# Reshaping a nanobody against a Roadblock/LC7 protein

The starting design is a 120-residue nanobody, modelled against a Roadblock/LC7 domain-containing protein from Nitrososphaerota. All structures and outcomes here are computed, and none has been tested experimentally.

Target sequence: MNHQQLIDTIMNNDKNIRFTTICNMVGDIEVTGQSEGIEKFLTTEETKENLESAAQAWLHARKTIAKKIGKGLYTLTAYEKLKRVTVPLEDGFLLLATMDNTCDQTQTIDGILKLVHNHA

Starting nanobody: EVQLVESGGGLVQAGGSLRLSCAASGFTFSINSMTWYRQAPGKEREWVAAINRRGRTAYADSVKGRFTISRDNSKNTVYLQMNSLKPEDTAVYYCNVNVQLSEDRYRGYWGQGTQVTVSS

Predicted structure:
């Protein structure tokens, strides 16, 4: 899977997406994409810590919950200033995307999932 | 200049063990995650194991329980202990680091690889 191409496609497909990144399961960032003119809320270190936490949560769920109710598809966390989605990729990486609170979150999440599935 | 030099590969019978080393220079080793990949003939390069700056590890399902990644920051070296080797572990093993060049840019650096061949 070409991760830079996936990031670029996601960002171009939906302008409500503020920031997208792909990391491995220890939170090591491989690629990022940022919408132009969008205020950054987190530093790079804060982003790394956030990714490490998200990756750990996915590894834990894979060992426990997924064995009984199937693999996890995505997570959504809504904050006062934005929404965050994480998606496990078929190659063992993790995608994180943030979006504006004013977007249609269902439509945006479905678009991301479709692009991830088609890129696999 | 970033340099990664893998060593420790070779020919081993199924069930055997090897320890790979990756000597690193040209970047601040202690604050970066280090990752092992492998590429078998005719296949895409695949992620194997990663270790972050805090010592947290993650493994591909195919090697979990058999491989152990570790690091020695005093020697700028990352290791991959490979136990219970199988013919399907035959591949060139690569060391990788993703170095942050700027706030929004990362660049991956790779070693030349070390061949591991597991005979049945």

Numbering runs sequentially along each chain, without an antibody scheme. Residues belong to the nanobody unless marked as the target's.

CDR2 lies against target Met25 and Val26 and extends arginines toward target Glu45, Glu49, Glu52 and Gln56. Ser33 in CDR1 and Asn98 in CDR3 meet target Asp28, while the rest of CDR3 reaches target Ile29, Thr32, Lys40 and Thr44. Framework Trp47 rests on target Phe93.

Each round modifies the best design so far, called the template.

## Round 1: Ser33→Thr, Arg53→Asn, Arg54→Tyr

Weaker or stronger: the binder with these substitutions? Prediction: much weaker.

In the template, Ser33 sits against target Asp28, Arg53 forms a salt bridge with target Glu45, and Arg54 pairs with target Glu49 and Glu52. The variant cannot be placed reliably. Removing both positive charges from this acidic patch is a plausible cause, though Thr33 may contribute.

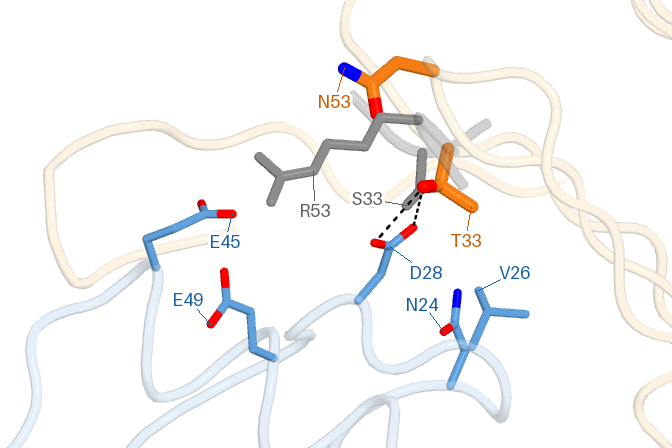
Ser33→Thr and Arg53→Asn near target Asp28, Glu45 and Glu49, with old side chains gray, new ones orange and target residues blue. Throughout, dashed lines are the polar contacts of just the one model drawn; a bond that most other predictions lack is treated as absent in the text.

## Round 2: Arg56→Ile

Is the Arg56→Ile variant a downgrade from the template? Prediction: no, an upgrade.

Arg56 in CDR2 leans on target Gln56 and hydrogen-bonds to it. Isoleucine only grazes target Val26 and Gln56, so the contacts do not explain the gain. A shorter, less flexible side chain may cost less to hold in place. Ile56 enters the template.

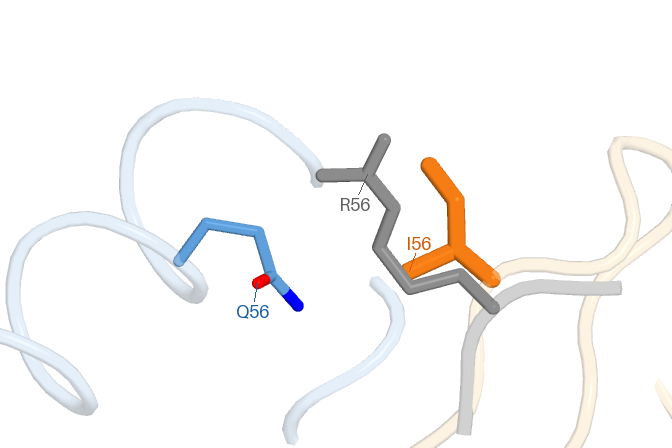
Arg56→Ile beside target Gln56.

## Round 3: Ile51→Val, Arg53→Ile, Asn98→Ser

Would these substitutions make the binder better? Prediction: probably not; it looks far worse.

Ile51 in CDR2 merely brushes target Val26, but Arg53 pairs with target Glu45 and Glu52, and Asn98 hydrogen-bonds to target Asp28. The variant has no dependable pose. Isoleucine cannot form salt bridges and serine may be too short to replace asparagine, but the effects cannot be separated.

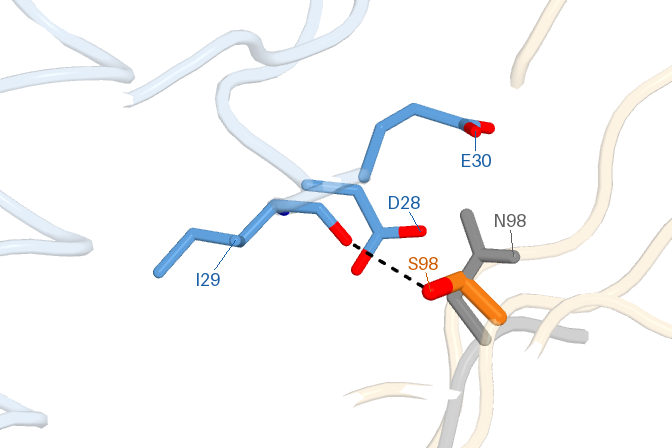
Asn98→Ser near target Asp28, Ile29 and Glu30.

## Round 4: Thr35→Arg, Arg53→Ile

After these substitutions, how well does the nanobody bind? Prediction: probably much less well than before.

Thr35 in CDR1 hydrogen-bonds to target Asn24. Arginine forms salt bridges with target Asp28 and Glu30 instead, while Asn98 loses its bond to target Asp28. Ile53 gives up the arginine's salt bridges and finds no lasting contact. The new charge pairs may come at the expense of an existing polar network.

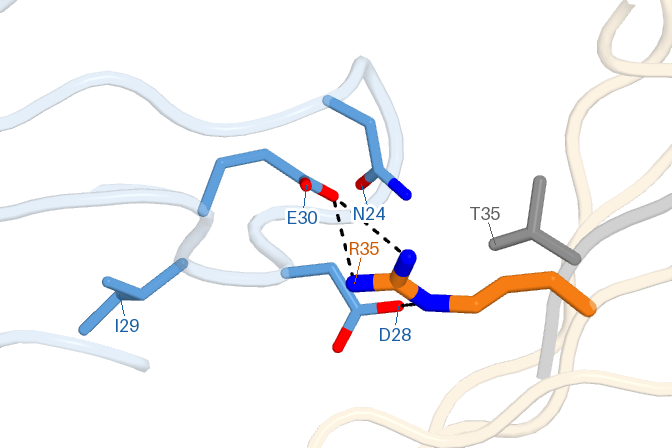
Thr35→Arg among target Asn24, Asp28, Ile29 and Glu30.

## Round 5: Ser33→Ala, Asp104→Asn

Weaker or stronger: the binder with Ala33 and Asn104? Prediction: stronger.

Alanine rests on target Asp28 as serine does. In CDR3, Asn104 keeps the backbone hydrogen bond to target Thr32 but drops the salt bridge with target Lys40. The contacts offer no clear reason for the gain, though shedding a negative charge may suit a site with several acidic residues. Both substitutions are carried forward.

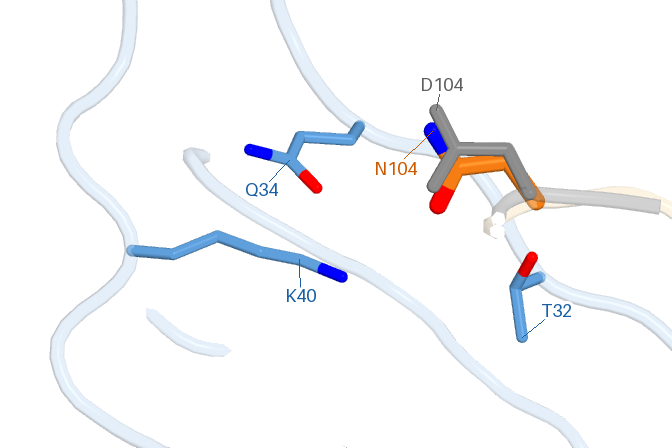
Asp104→Asn near target Thr32, Gln34 and Lys40.

## Round 6: Ala50→Asp, Asn104→Ser

Should this variant count as a downgrade? Prediction: yes, a large one.

In the template, Ala50 in CDR2 nestles against target Val26 and Asn104 makes its backbone bond to target Thr32. The variant yields no trustworthy complex. Pressing a carboxylate against valine is the likelier problem, since burying a charge is costly, but Ser104 is not tested alone.

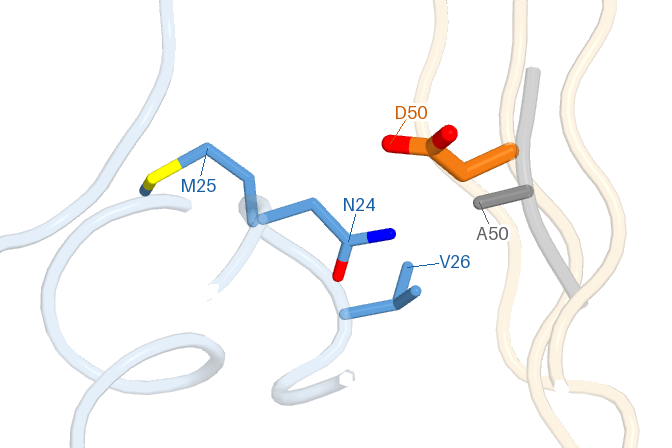
Ala50→Asp facing target Asn24, Met25 and Val26.

## Round 7: Ala33→Gln, Ala50→Gly

Would Gln33 and Gly50 improve the binder? Prediction: probably not; it looks much worse.

Gln33 stays against target Asp28 and adds hydrogen bonds to its backbone and to target Glu52. Trp47 and Asn98 also gain contacts. However, Gly50 hardly reaches target Val26, and Asn52 in CDR2 loses both its packing and its hydrogen bond there. The fit around that valine seems to matter more than the added bonds.

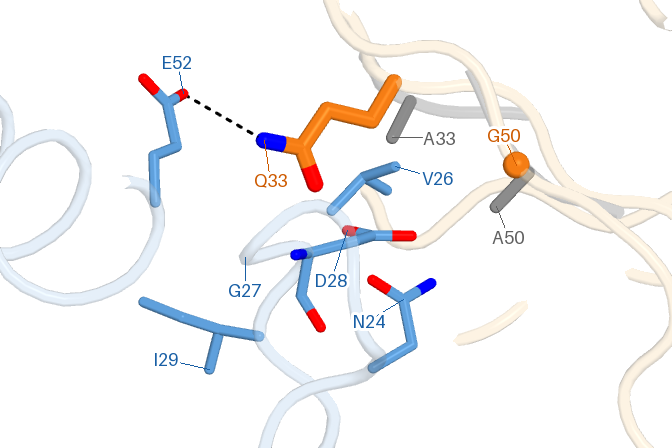
Ala33→Gln and Ala50→Gly near target Val26, Asp28 and Glu52.

## Round 8: Arg54→Ile, Glu103→Gln, Arg105→Met

How well does the nanobody bind with these substitutions? Prediction: probably far less well.

Ile54 loses the salt bridge with target Glu52. In CDR3, Gln103 still lies against target Lys40 but no longer pairs with its charge, and Met105 loses the arginine's faint contact with target Thr32. Ala58 in CDR2 newly meets target Leu59, which appears to be poor compensation for the missing charge pairs.

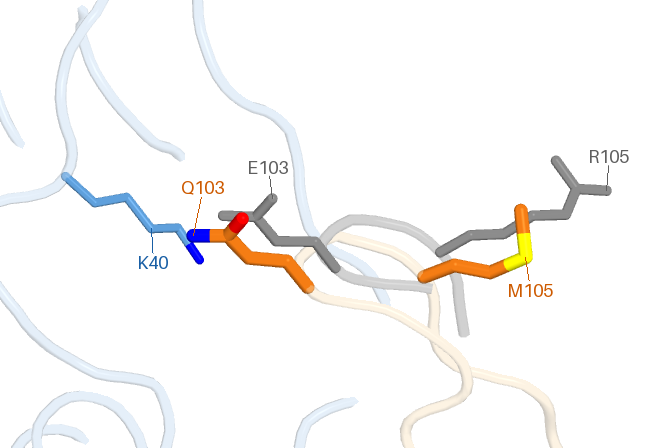
Glu103→Gln and Arg105→Met, with target Lys40.

## Round 9: Arg53→Gly, Tyr106→Gln

Weaker or stronger: the binder with Gly53 and Gln106? Prediction: neither.

Gly53 gives up the salt bridges with target Glu45 and Glu52. In CDR3, Gln106 keeps the tyrosine's contact with target Ile29 but not Thr32, and Asn104 loses its bond to target Thr32 too. Meanwhile, Ile56 settles against target Glu52, and Gln100 and Glu103 gain contacts with target Thr44. Gains may offset losses, and Arg53 looks dispensable. The template stays unchanged.

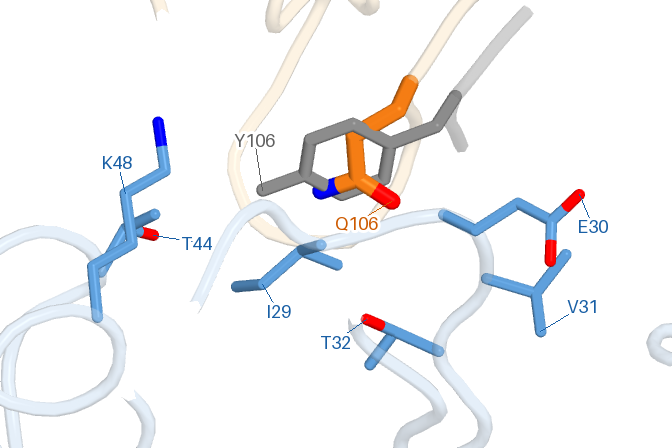
Tyr106→Gln near target Ile29, Thr32, Thr44 and Lys48.

## Round 10: Ile31→Thr, Arg53→Ser, Tyr106→Phe

Is this variant a step down from the template? Prediction: no, a step up.

Position 31 in CDR1 has no persistent target contact before or after. Ser53 lets go of the target glutamates, while Phe106 covers target Ile29 and Thr32 as tyrosine does, so the hydroxyl seems unnecessary. Arg54 and Ile56 now pack against target Glu52, and Gln100 against target Thr44. That closer fit may explain the gain, though no single substitution can claim it. All three join the template.

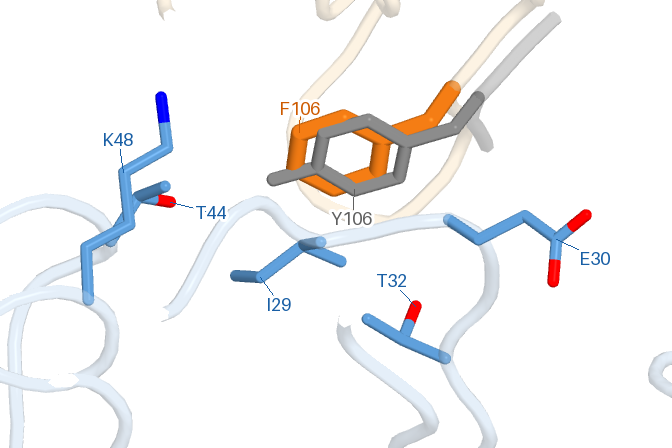
Tyr106→Phe near target Ile29, Thr32, Thr44 and Lys48.

## Round 11: Asn52→Leu, Asn98→Phe, Asn104→Arg

Would replacing these asparagines help? Prediction: probably not; the binder looks far worse.

In the template, Asn52 hydrogen-bonds to target Glu52 and the backbone of target Val26, Asn98 to target Asp28, and Asn104 to target Thr32 and Lys40. No convincing pose emerges for the variant. Leucine and phenylalanine side chains cannot supply such bonds, and arginine may repel the target lysine.

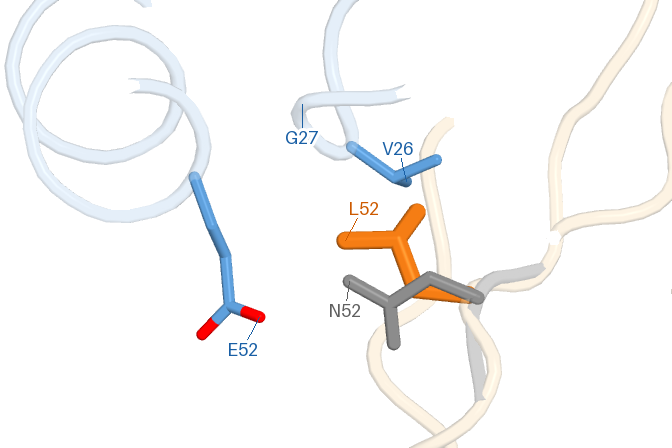
Asn52→Leu near target Val26, Gly27 and Glu52, with the variant laid onto the template's pose.

## Round 12: Ala33→Pro, Asn98→Lys, Gln100→Val

How does binding fare after these substitutions? Prediction: probably much worse than before.

Pro33 still touches target Asp28. Lys98 turns the hydrogen bond there into a salt bridge and leans on target Ile29, while Val100 touches target Thr44 without glutamine's hydrogen bond. Trp47 gains contacts, but Thr35 switches from target Asn24 to Asp28, Asn52 loses its bond to target Val26, and Arg54 stops packing on target Glu52. This wider rearrangement may outweigh the new salt bridge.

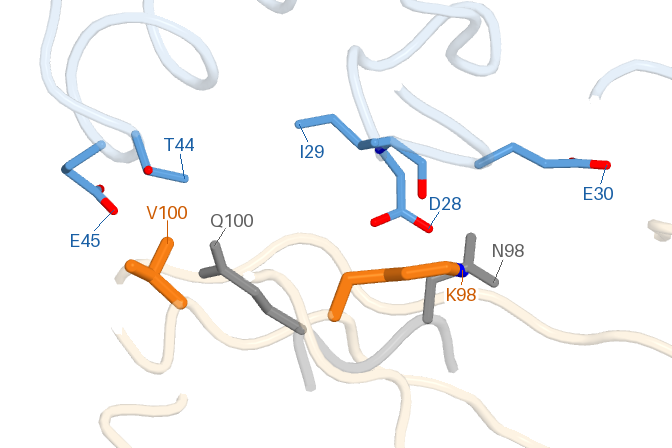
Asn98→Lys and Gln100→Val near target Asp28, Ile29 and Thr44.

## Round 13: Ala33→Ser, Ser53→Tyr, Asn104→Asp

Weaker or stronger: the binder with this combination? Prediction: weaker.

Ser33 keeps the contact with target Asp28, and Tyr53 only skims target Glu45 and Glu49. Asp104 retains the backbone bond to target Thr32 and trades a hydrogen bond with target Lys40 for a salt bridge. Reversing round 5 may be the cost, though the bulky tyrosine could share the blame.

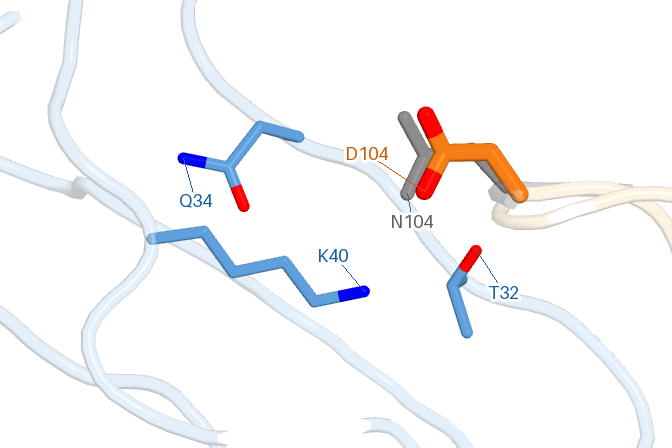
Asn104→Asp near target Thr32, Gln34 and Lys40.

## Round 14: Asn52→Glu, Ala58→Asn

Does this pair amount to a downgrade? Prediction: yes, a severe one.

In the template, Asn52 links target Val26 and Glu52, and Ala58 lies against target Met25. The variant's placement is uncertain. Its new glutamate would probably face the target's own Glu52, while Asn58 would bring a larger, polar group to a hydrophobic contact. Either could be disruptive.

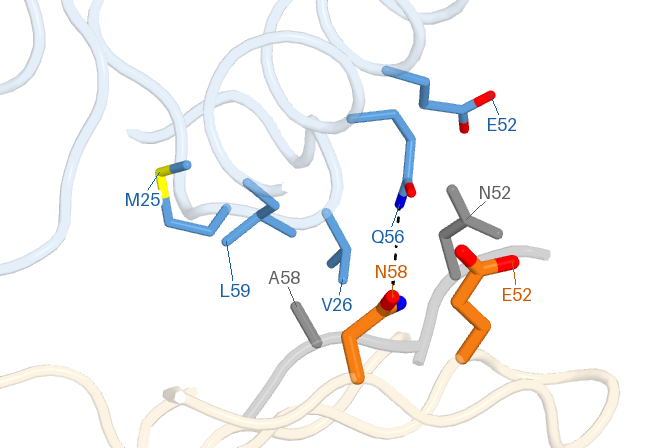
Ala58→Asn and Asn52→Glu near target Met25, Val26, Glu52, Gln56 and Leu59.

## Round 15: Ile51→Val

Would Ile51→Val make the binder better? Prediction: probably not; it looks unchanged.

Both residues make only glancing contact with target Val26, so losing a methyl group appears to matter little. This suggests that the drop in round 3 comes from the other substitutions. The template keeps Ile51.

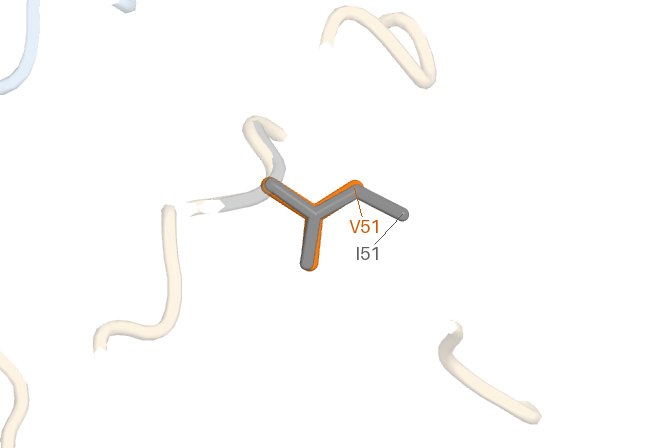
Ile51→Val, with no target residue close enough to be drawn.

## Round 16: Arg54→Met, Ile56→Leu

After these substitutions, how well does the nanobody bind? Prediction: probably less well than before.

Arg54 both packs against target Glu52 and pairs with its charge, whereas methionine scarcely reaches it. Leu56 preserves isoleucine's contacts with target Glu52 and Gln56 and adds target Val26. The lost salt bridge is therefore the likelier cause, and the template stays as it is.

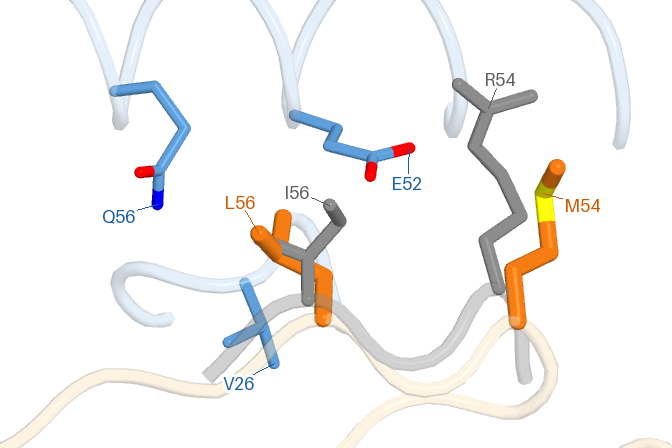
Ile56→Leu and Arg54→Met near target Val26, Glu52 and Gln56.

## The best design

The round 10 template is the best overall, carrying Ile31→Thr, Ser33→Ala, Arg53→Ser, Arg56→Ile, Asp104→Asn and Tyr106→Phe. It is predicted to be far better than the starting design, with a confidently modelled interface, although framework Lys64 sits close to the like-charged target Lys63.

Final nanobody: EVQLVESGGGLVQAGGSLRLSCAASGFTFSTNAMTWYRQAPGKEREWVAAINSRGITAYADSVKGRFTISRDNSKNTVYLQMNSLKPEDTAVYYCNVNVQLSENRFRGYWGQGTQVTVSS

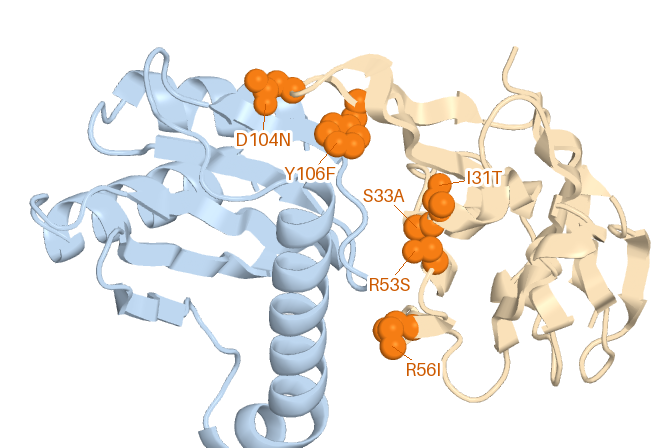
The whole final complex, with the target pale blue, the binder pale orange and side chains that differ from the start as orange spheres.

## What this target wants

Most substitutions come in groups, so preferences at individual positions are largely inferred.

Around target Met25, Val26 and Asp28, the predictions favor small nonpolar side chains, with alanine at 33, 50 and 58. Compact hydrogen-bonding residues complete this patch: Thr35 for target Asn24, Asn52 for target Val26 and Glu52, and Asn98 for target Asp28.

Along the target's Glu52 and Gln56, they favor a positive Arg54 beside an aliphatic Ile56, with a small residue sufficient at 53. In CDR3, they favor polar Gln100 at target Thr44, negative Glu103 and neutral Asn104 at target Lys40, and a phenylalanine ring at 106 over target Ile29 and Thr32.

The models argue against acidic residues at 50 or 52, removing Arg54, and long positive side chains at 35 or 98. An extra salt bridge does not guarantee a better prediction here, and the favored designs preserve the close fit around target Val26 and Asp28.